Scientist: The target is a STAS/SEC14 domain-containing protein, with this sequence: MNNENPRIEWSQISGKECLRFIFGERLTVKEAEVAISEWRKAFQSRIDKSIILIWDCNKMKGYDSDARVKWTEALKEMKSQIDSIWLISESQIIRMGASVMGFFTSLEIKAISSEAEIAV

The starting binder is a nanobody: QVQLVESGGGLVQAGGSLRLSCAASRRISRKNVIAWFRQAPGKEREFVAKILWGIALTTYGDSVKGRFTISRDNAEYLVYLQMDSLKPEDTAVYYCAATIGGSYSNDPEDYDYWGQGTQVTVSS

A model of the two together, with the target as the first chain:
């Protein structure tokens, strides 16, 4: 059922597993629920590994408040299996929102303007 | 302006291996994405694999995951596609493509530069 927003794919950096989320222009609460379900399944398939999260938000212009709430809850649920979180956006507003989410989850969300800035 | 040249194509029996190379005519910067696409007769161009040059972030198409490996030689500006466990369905013209400062994408329309392609034929 996850087929459009975000698109989720496995990737790799230096042998470390990455789960990439490619977001469209607006994340609805229903899309977030579907994506979180797929995210949970992906983490279950790698139960013994810490996973790098990459959120490609370059097309993102907004999201439902309920979607953000559910996403924050998912971060807390899956925190123990997260290696690091990288958010990619040229939008300062999107990057600032990630800093707020990081504060409330006690997770460092590294908001950068390009995937090339990821350091592992 | 980047020119890309593929090599290493040919005829191979099913189950065999082949290694494709893509040579860039100029320096490849950290933000460049280099990808392999393929096109079989009568089909649309299919994403095979991509690599983000600076950090070697790699992604594979579902049909080749576990069998193909993309890699790079940072010093020589070369990208490789190691193709193992080849199947007749892998028969296609393989293209190297690059985007300059663009997104890390599976969509051929996002790529600015394309090689001329190299034929891979897998016989049973």
């Amino acid at each position: 059922m996850n087929n459009e927003n975000p698109r989720i794919e496995w990737s790799q950096i230096s042998g470390k597993e990455c789960l990439r989320f490619i977001f469209g222009e607006r994340l609805t609460v229903k899309e977030a629920e579907v994506a979180i379900s797929e995210w949970r399944k992906a983490f279950q398939s790698r139960i013994d590994k810490s996973i790098i999260l990459i959120w490609d938000c370059n097309k993102m212009k907004g999201y439902d408040s309920d979607a953000r709430v559910k996403w924050t809850e998912a971060l807390k649920e899956m925190k123990s299996q997260i290696d690091s979180i990288w958010l990619i956006s040229e939008s300062q507003i999107i990057r600032m929102g990630a800093s707020v989410m990081g504060f409330f989850t006690s997770l460092e969300i590294k908001a950068i303007s390009s995937e090339a800035e990821i350091a592992v | 302006q980047v020119q890309l040249v593929e090599s290493g194509g040919g005829l191979v029996q099913a189950g065999g291996s082949l290694r494709l190379s893509c040579a860039a005519s100029r320096r490849i910067s950290r933000k460049n994405v280099i990808a392999w696409f393929r096109q079989a007769p009568g089909k649309e161009r299919e994403f095979v694999a991509k690599i983000l040059w600076g950090i070697a972030l790699t992604t594979y198409g579902d049909s080749v995951k576990g069998r193909f490996t993309i890699s790079r030689d940072n010093a020589e500006y070369l990208v490789y596609l190691q193709m193992d466990s080849l199947k007749p369905e892998d028969t296609a013209v393989y293209y190297c493509a690059a985007t300059i400062g663009g997104s890390y994408s599976n969509d051929p329309e996002d790529y600015d530069y394309w090689g001329q392609g190299t034929q891979v034929t897998v016989s049973s």

Where do they meet?

Colleague: Mostly along the target's strands. Numbering each chain sequentially, the binder's CDR2 reaches target Glu9, Ser11, Gln12 and Ile13, plus Glu115 on a helix, while CDR3 meets target Glu9 and Arg20. All structures and binding changes here come from computer prediction, with nothing measured in a lab.

Scientist: What does mutating the binder's Thr58 to Arg in CDR2 do?

Colleague: Computed binding goes down. Thr58 forms a backbone-to-backbone hydrogen bond with target Gln12, and the variant has no reliably predicted position on the target. Arginine could make the same bond, so that contact doesn't explain the loss.

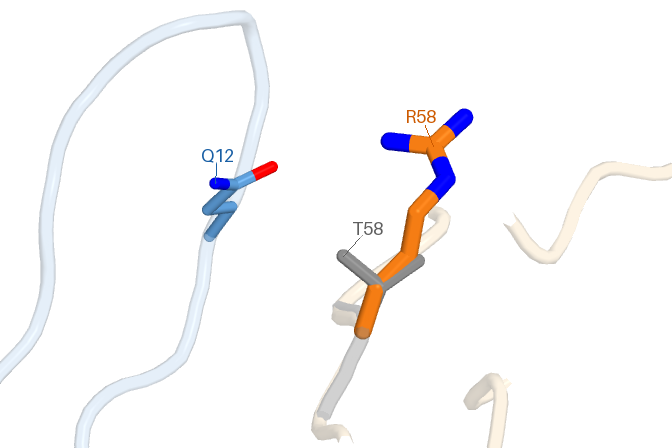
Thr58 to Arg beside target Gln12, with the old side chain gray, the new one orange and target residues blue. These views use one predicted model apiece and draw its polar contacts as dashes; the text follows the consensus of the predictions, so the two can differ.

Scientist: And its neighbor, Thr59 to Val?

Colleague: Predicted affinity decreases sharply. Thr59 rests against target Glu9 and hydrogen-bonds to Ser11, whereas the valine variant cannot be placed with confidence. Valine is similar in shape but has no hydroxyl, which suggests the hydrogen bond matters.

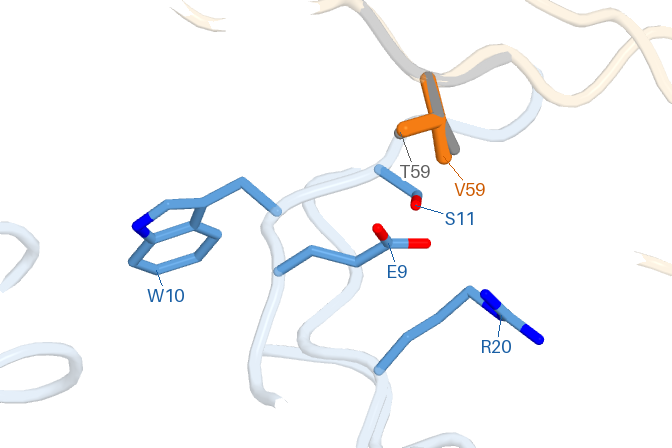
Thr59 to Val, overlaid on the earlier pose, near target Glu9 and Ser11.

Scientist: What about Leu57 to Trp, also in CDR2?

Colleague: That is expected to reduce affinity greatly. Leucine lies against target Ser11 and Ile13, and no convincing complex emerges with tryptophan. Its large, rigid ring may not fit there.

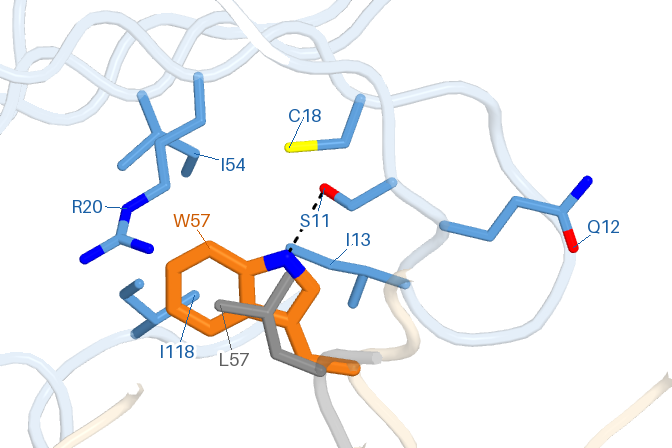
Leu57 to Trp near target Ser11, Ile13 and Arg20.

Scientist: Lys50 to Tyr, in the same loop?

Colleague: Computed binding goes far down. Lys50 forms a salt bridge with target Glu9, despite lying near the like charge of target Arg20. With tyrosine the binding mode is uncertain, plausibly because a neutral ring cannot replace that bridge.

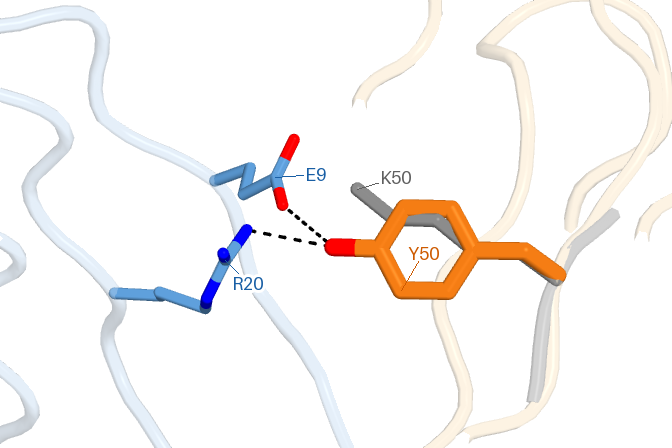
Lys50 to Tyr beside target Glu9 and Arg20.

Scientist: How does the binder's Thr58 to Ser fare?

Colleague: Predicted affinity decreases. Serine keeps the backbone bond to target Gln12, but the binder's Asn106 loses its hydrogen bond to target Glu9. Threonine's branched side chain favors an extended backbone, which might help align the interface.

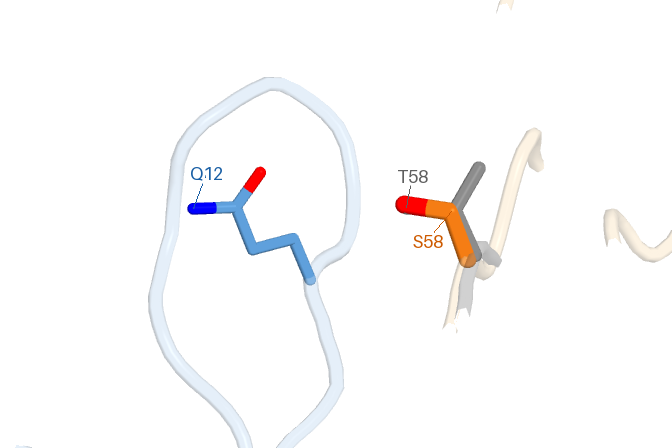
Thr58 to Ser next to target Gln12.

Scientist: And Val33 to Ile in CDR1?

Colleague: Computed binding goes down. Val33 has no consistent contact with the target, and the variant's placement is unreliable, so the contacts offer no explanation.

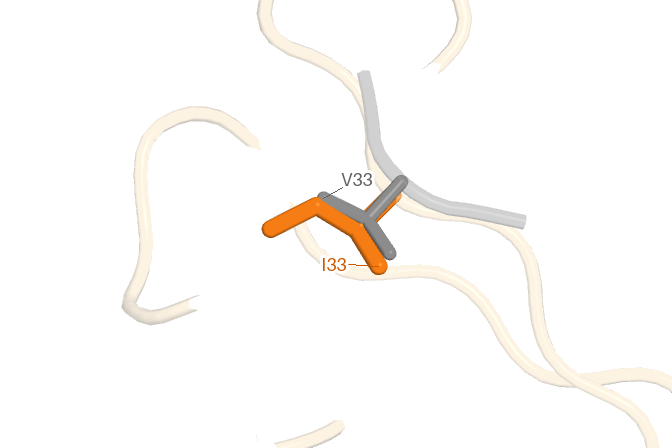
Val33 to Ile, with no target residue close enough to show.

Scientist: Back in CDR2, what of Leu57 to Arg?

Colleague: There is a large decrease in predicted affinity. Leucine's packing against target Ser11 and Ile13 gives way to an uncertain complex. A positive charge probably sits poorly by the target's nonpolar Ile13 and positive Arg20.

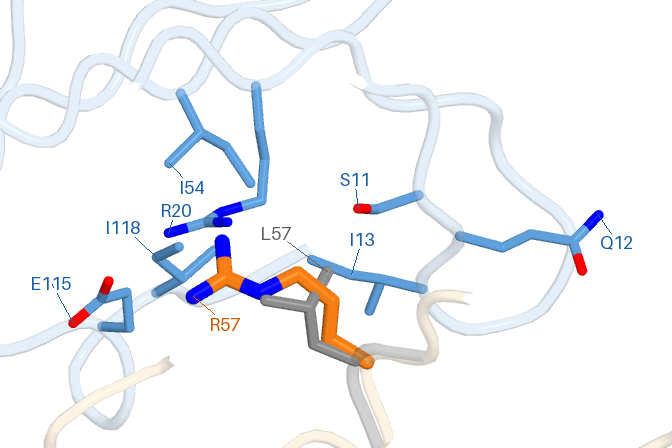
Leu57 to Arg, overlaid on the earlier pose, near target Ile13 and Arg20.

Scientist: What happens with Tyr104 to Phe in CDR3?

Colleague: Computed binding is essentially unchanged, so the starting nanobody remains the best design so far. Either ring lies against target Arg20, suggesting that the hydroxyl adds little in this setting. The binder's Arg30 gains a hydrogen bond to the backbone of target Ala116, with no net benefit.

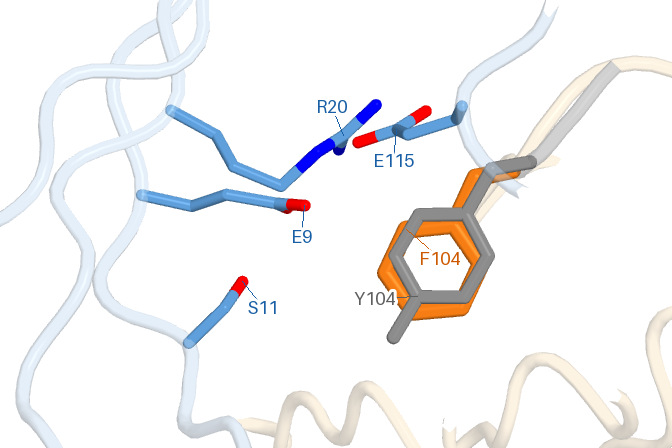
Tyr104 to Phe near target Arg20 and Glu115.

Scientist: And Leu57 to Met in CDR2?

Colleague: Predicted affinity increases, making this the best design so far. Methionine keeps the contacts with target Ser11 and Ile13 and also reaches Arg20 and Glu115. Elsewhere, binder Arg30 hydrogen-bonds to the backbone of target Ala116, and binder Leu52 settles against that alanine. A flexible, uncharged chain seems to follow this surface well.

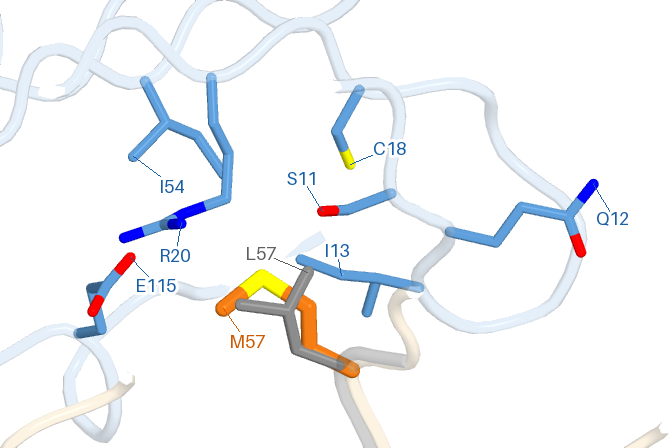
Leu57 to Met among target Ser11, Ile13, Arg20 and Glu115.

Scientist: From there, what about Met57 to Lys?

Colleague: Computed binding goes down steeply, and Met57 stays. Methionine's packing is replaced by a complex too uncertain to interpret. Lysine is similarly long and flexible, so its charge is the likely problem, as with arginine.

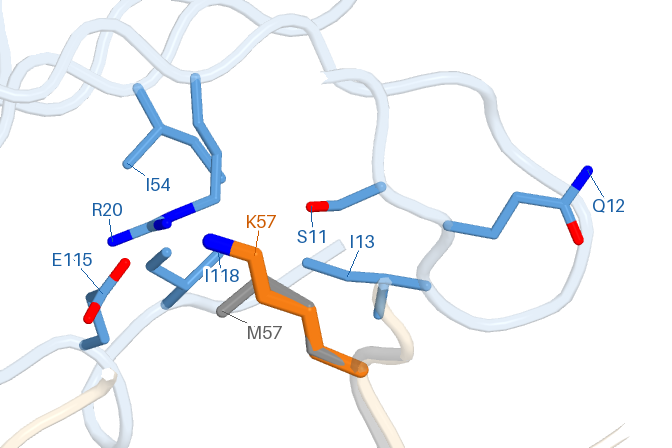
Met57 to Lys, overlaid on the earlier pose, near target Ile13 and Arg20.

Scientist: How about the binder's Lys50 to Arg?

Colleague: This mutation is expected to enhance affinity, and it is carried forward with Met57. The salt bridge to target Glu9 persists, still close to target Arg20. Binder Ile55 now touches target Ala116, while binder Ser103 hydrogen-bonds to target Asp56 and leans on Lys59. In exchange, binder Leu52, Met57 and Thr59 lose their packing against target Ala116, Arg20 and Glu9, respectively. Arginine's longer reach may preserve the charge pair while letting the loops settle differently.

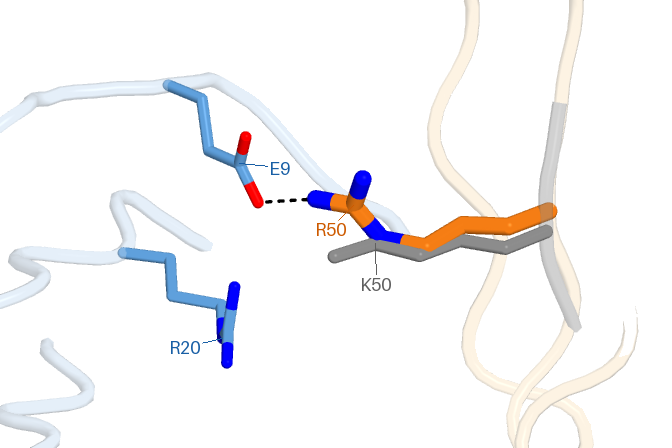
Lys50 to Arg beside target Glu9 and Arg20.

Scientist: What does Ser103 to Trp do in CDR3?

Colleague: Predicted affinity decreases substantially. Tryptophan keeps contact with target Lys59 and adds Ile22, but gives up serine's hydrogen bond to Asp56. Binder Tyr104 also loses its backbone bond to target Arg20. The extra packing apparently cannot repay those polar contacts.

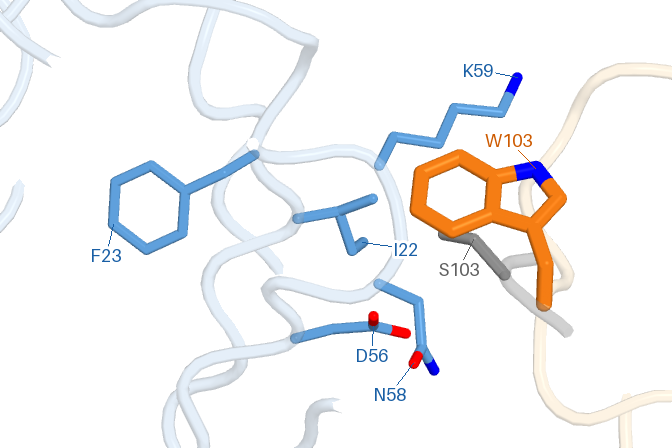
Ser103 to Trp near target Ile22, Asp56 and Lys59.

Scientist: And next door, Tyr104 to Glu?

Colleague: Computed binding goes down a long way. In the best design so far, Tyr104 packs against and hydrogen-bonds with target Arg20 and Glu115. Glutamate makes a salt bridge with Arg20 but brings negative charge near target Glu9 and Glu115, and binder Ser103 loses its hold on target Asp56 and Lys59. Repulsion and lost contacts probably outweigh the new bridge.

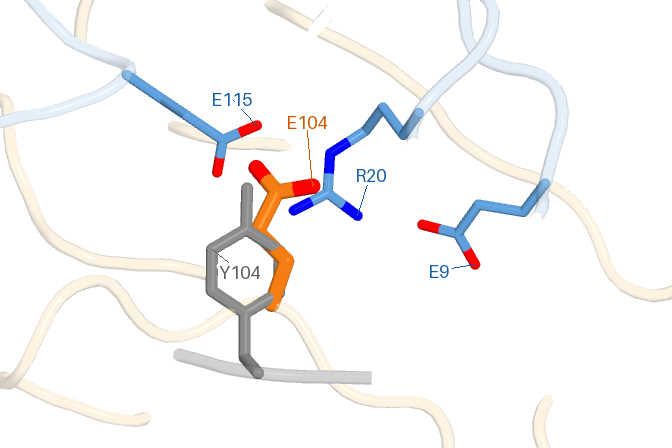
Tyr104 to Glu among target Glu9, Arg20 and Glu115.

Scientist: Gly102 to Tyr, in the same loop?

Colleague: That is expected to reduce affinity severely. Glycine only grazes target Asn58, and the variant has no dependable docking position. The loop may need glycine's flexibility or lack room for a ring.

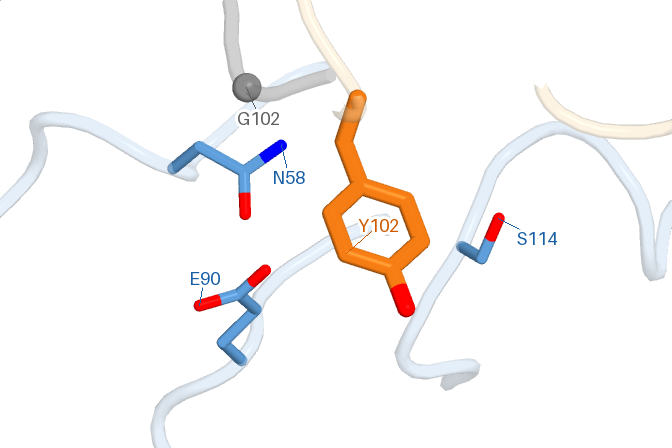
Gly102 to Tyr near target Asn58, Glu90 and Ser114.

Scientist: What about Arg30 to Ser in CDR1 together with Ser105 to Tyr in CDR3?

Colleague: Computed binding goes up strongly, and both mutations join the best design so far. Ser30 gives up arginine's bond to the backbone of target Ala116 and merely brushes that residue. Where Ser105 hydrogen-bonds to target Arg7, tyrosine spreads across Arg7, Glu9 and Ile22. Binder Asp107 gains a salt bridge with target Arg7, and binder Thr59 regains its packing against Glu9. The ring is a plausible contributor, but neither mutation appears alone, so the credit belongs to the pair.

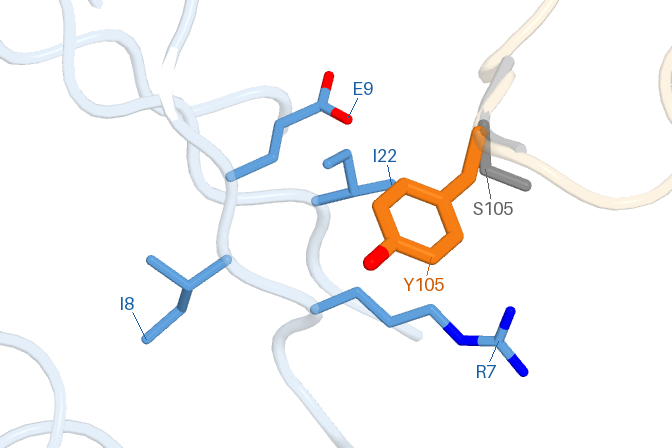
Ser105 to Tyr near target Arg7, Glu9 and Ile22.

Scientist: Then the binder's Ser30 to Ala with Ser103 to Leu?

Colleague: Predicted affinity decreases greatly. Position 30 still only skims target Ala116. Leu103 keeps contact with target Lys59 and makes a backbone hydrogen bond to Arg20, but the bond to Asp56 disappears. Binder Tyr104 loses a hydrogen bond to target Arg20 and its packing against Glu115, and binder Thr59 slips off Glu9. Losing Ser103 could explain this, though the pair doesn't isolate it.

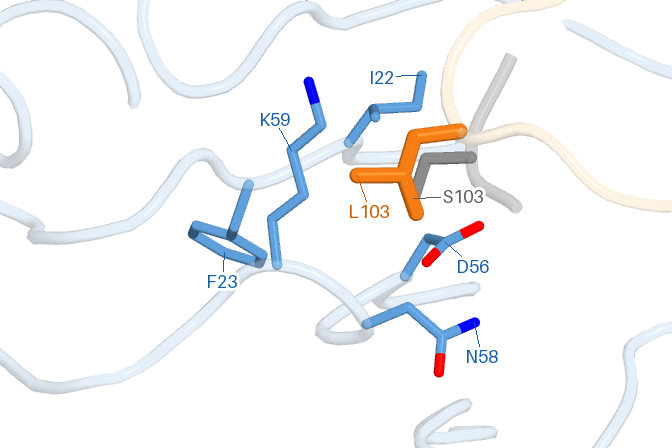
Ser103 to Leu near target Asp56 and Lys59.

Scientist: And Arg50 to Gln with Leu52 to Phe, both in CDR2?

Colleague: Together they send computed binding far down. Arg50 pairs with target Glu9 and Leu52 rests on target Glu115, but the variant yields no trustworthy arrangement. Removing the positive charge echoes Lys50 to Tyr, although the bulkier phenylalanine could also be responsible.

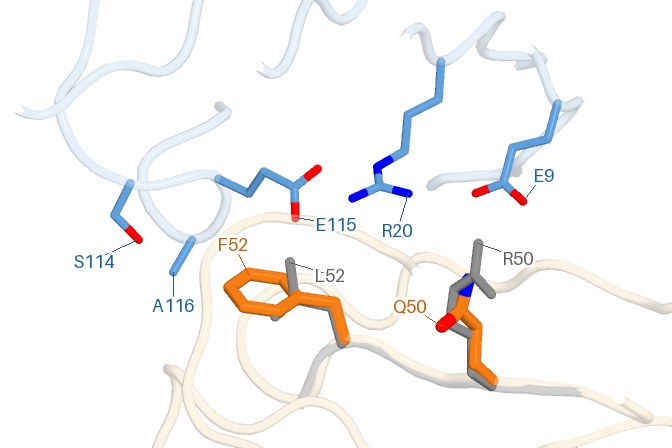
Arg50 to Gln and Leu52 to Phe, overlaid on the earlier pose, near target Glu9, Arg20 and Glu115.

Scientist: How does Thr58 to His in CDR2 fare alongside Ser103 to Trp in CDR3?

Colleague: The combination is expected to reduce affinity. Histidine retains the backbone bond to target Gln12 and adds packing and another hydrogen bond there. Tryptophan touches target Ile22 and Lys59 and bonds to the backbone of Phe23, but again lacks the bond to Asp56. The drop is smaller than for Ser103 to Trp alone, but the parent design differs, so histidine cannot be credited.

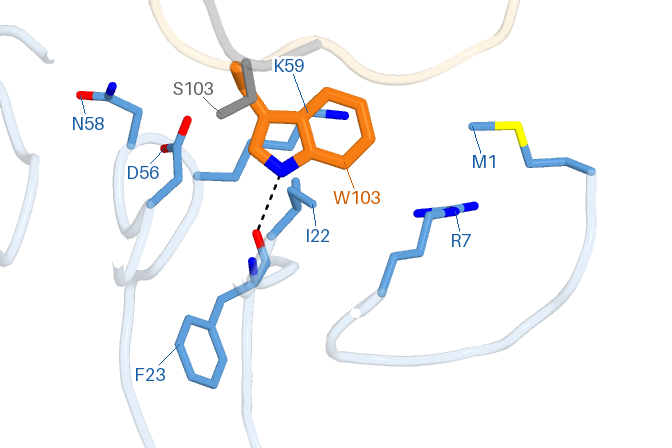
Ser103 to Trp near target Ile22, Phe23, Asp56 and Lys59.

Scientist: Which design is best overall?

Colleague: The one combining Arg30 to Ser, Lys50 to Arg, Leu57 to Met and Ser105 to Tyr. Its interface is confidently modelled, and its predicted affinity is far above the starting design's. Its sequence is: QVQLVESGGGLVQAGGSLRLSCAASRRISSKNVIAWFRQAPGKEREFVARILWGIAMTTYGDSVKGRFTISRDNAEYLVYLQMDSLKPEDTAVYYCAATIGGSYYNDPEDYDYWGQGTQVTVSS

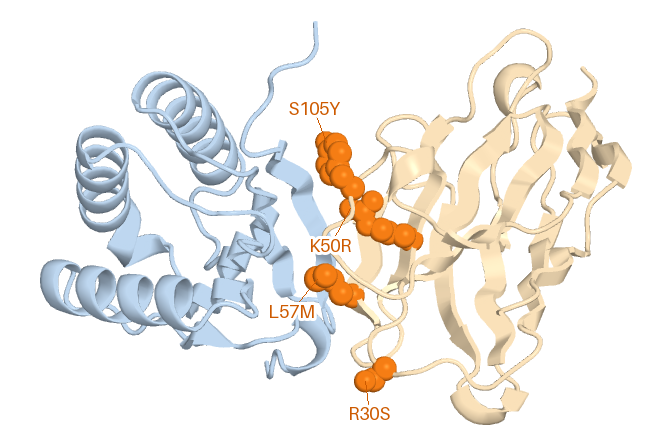
The final complex, with the target pale blue, the binder pale orange and the side chains that differ from the start as orange spheres.

Scientist: So what does this target want from a binder?

Colleague: The predictions favor an interface carried by CDR2 and CDR3. In CDR2, that means a positive residue at 50, preferably arginine, for target Glu9, and flexible, uncharged methionine at 57 against target Ser11 and Ile13. Threonine is preferred both at 58, whose backbone pairs with target Gln12, and at 59, which hydrogen-bonds to target Ser11.

In CDR3, they favor glycine at 102, a small hydrogen-bonding serine at 103 for target Asp56, and an aromatic ring at 104 against target Arg20. Tyrosine at 105, favored together with serine at 30, covers target Arg7, Glu9 and Ile22, while binder Asp107 pairs with Arg7.

They argue against positive charge or a bulky ring at 57, neutral residues at 50, losing the hydroxyl at 59, large side chains at 102 or 103, and negative charge at 104. New contacts alone don't ensure higher predicted affinity, especially when they displace existing hydrogen bonds.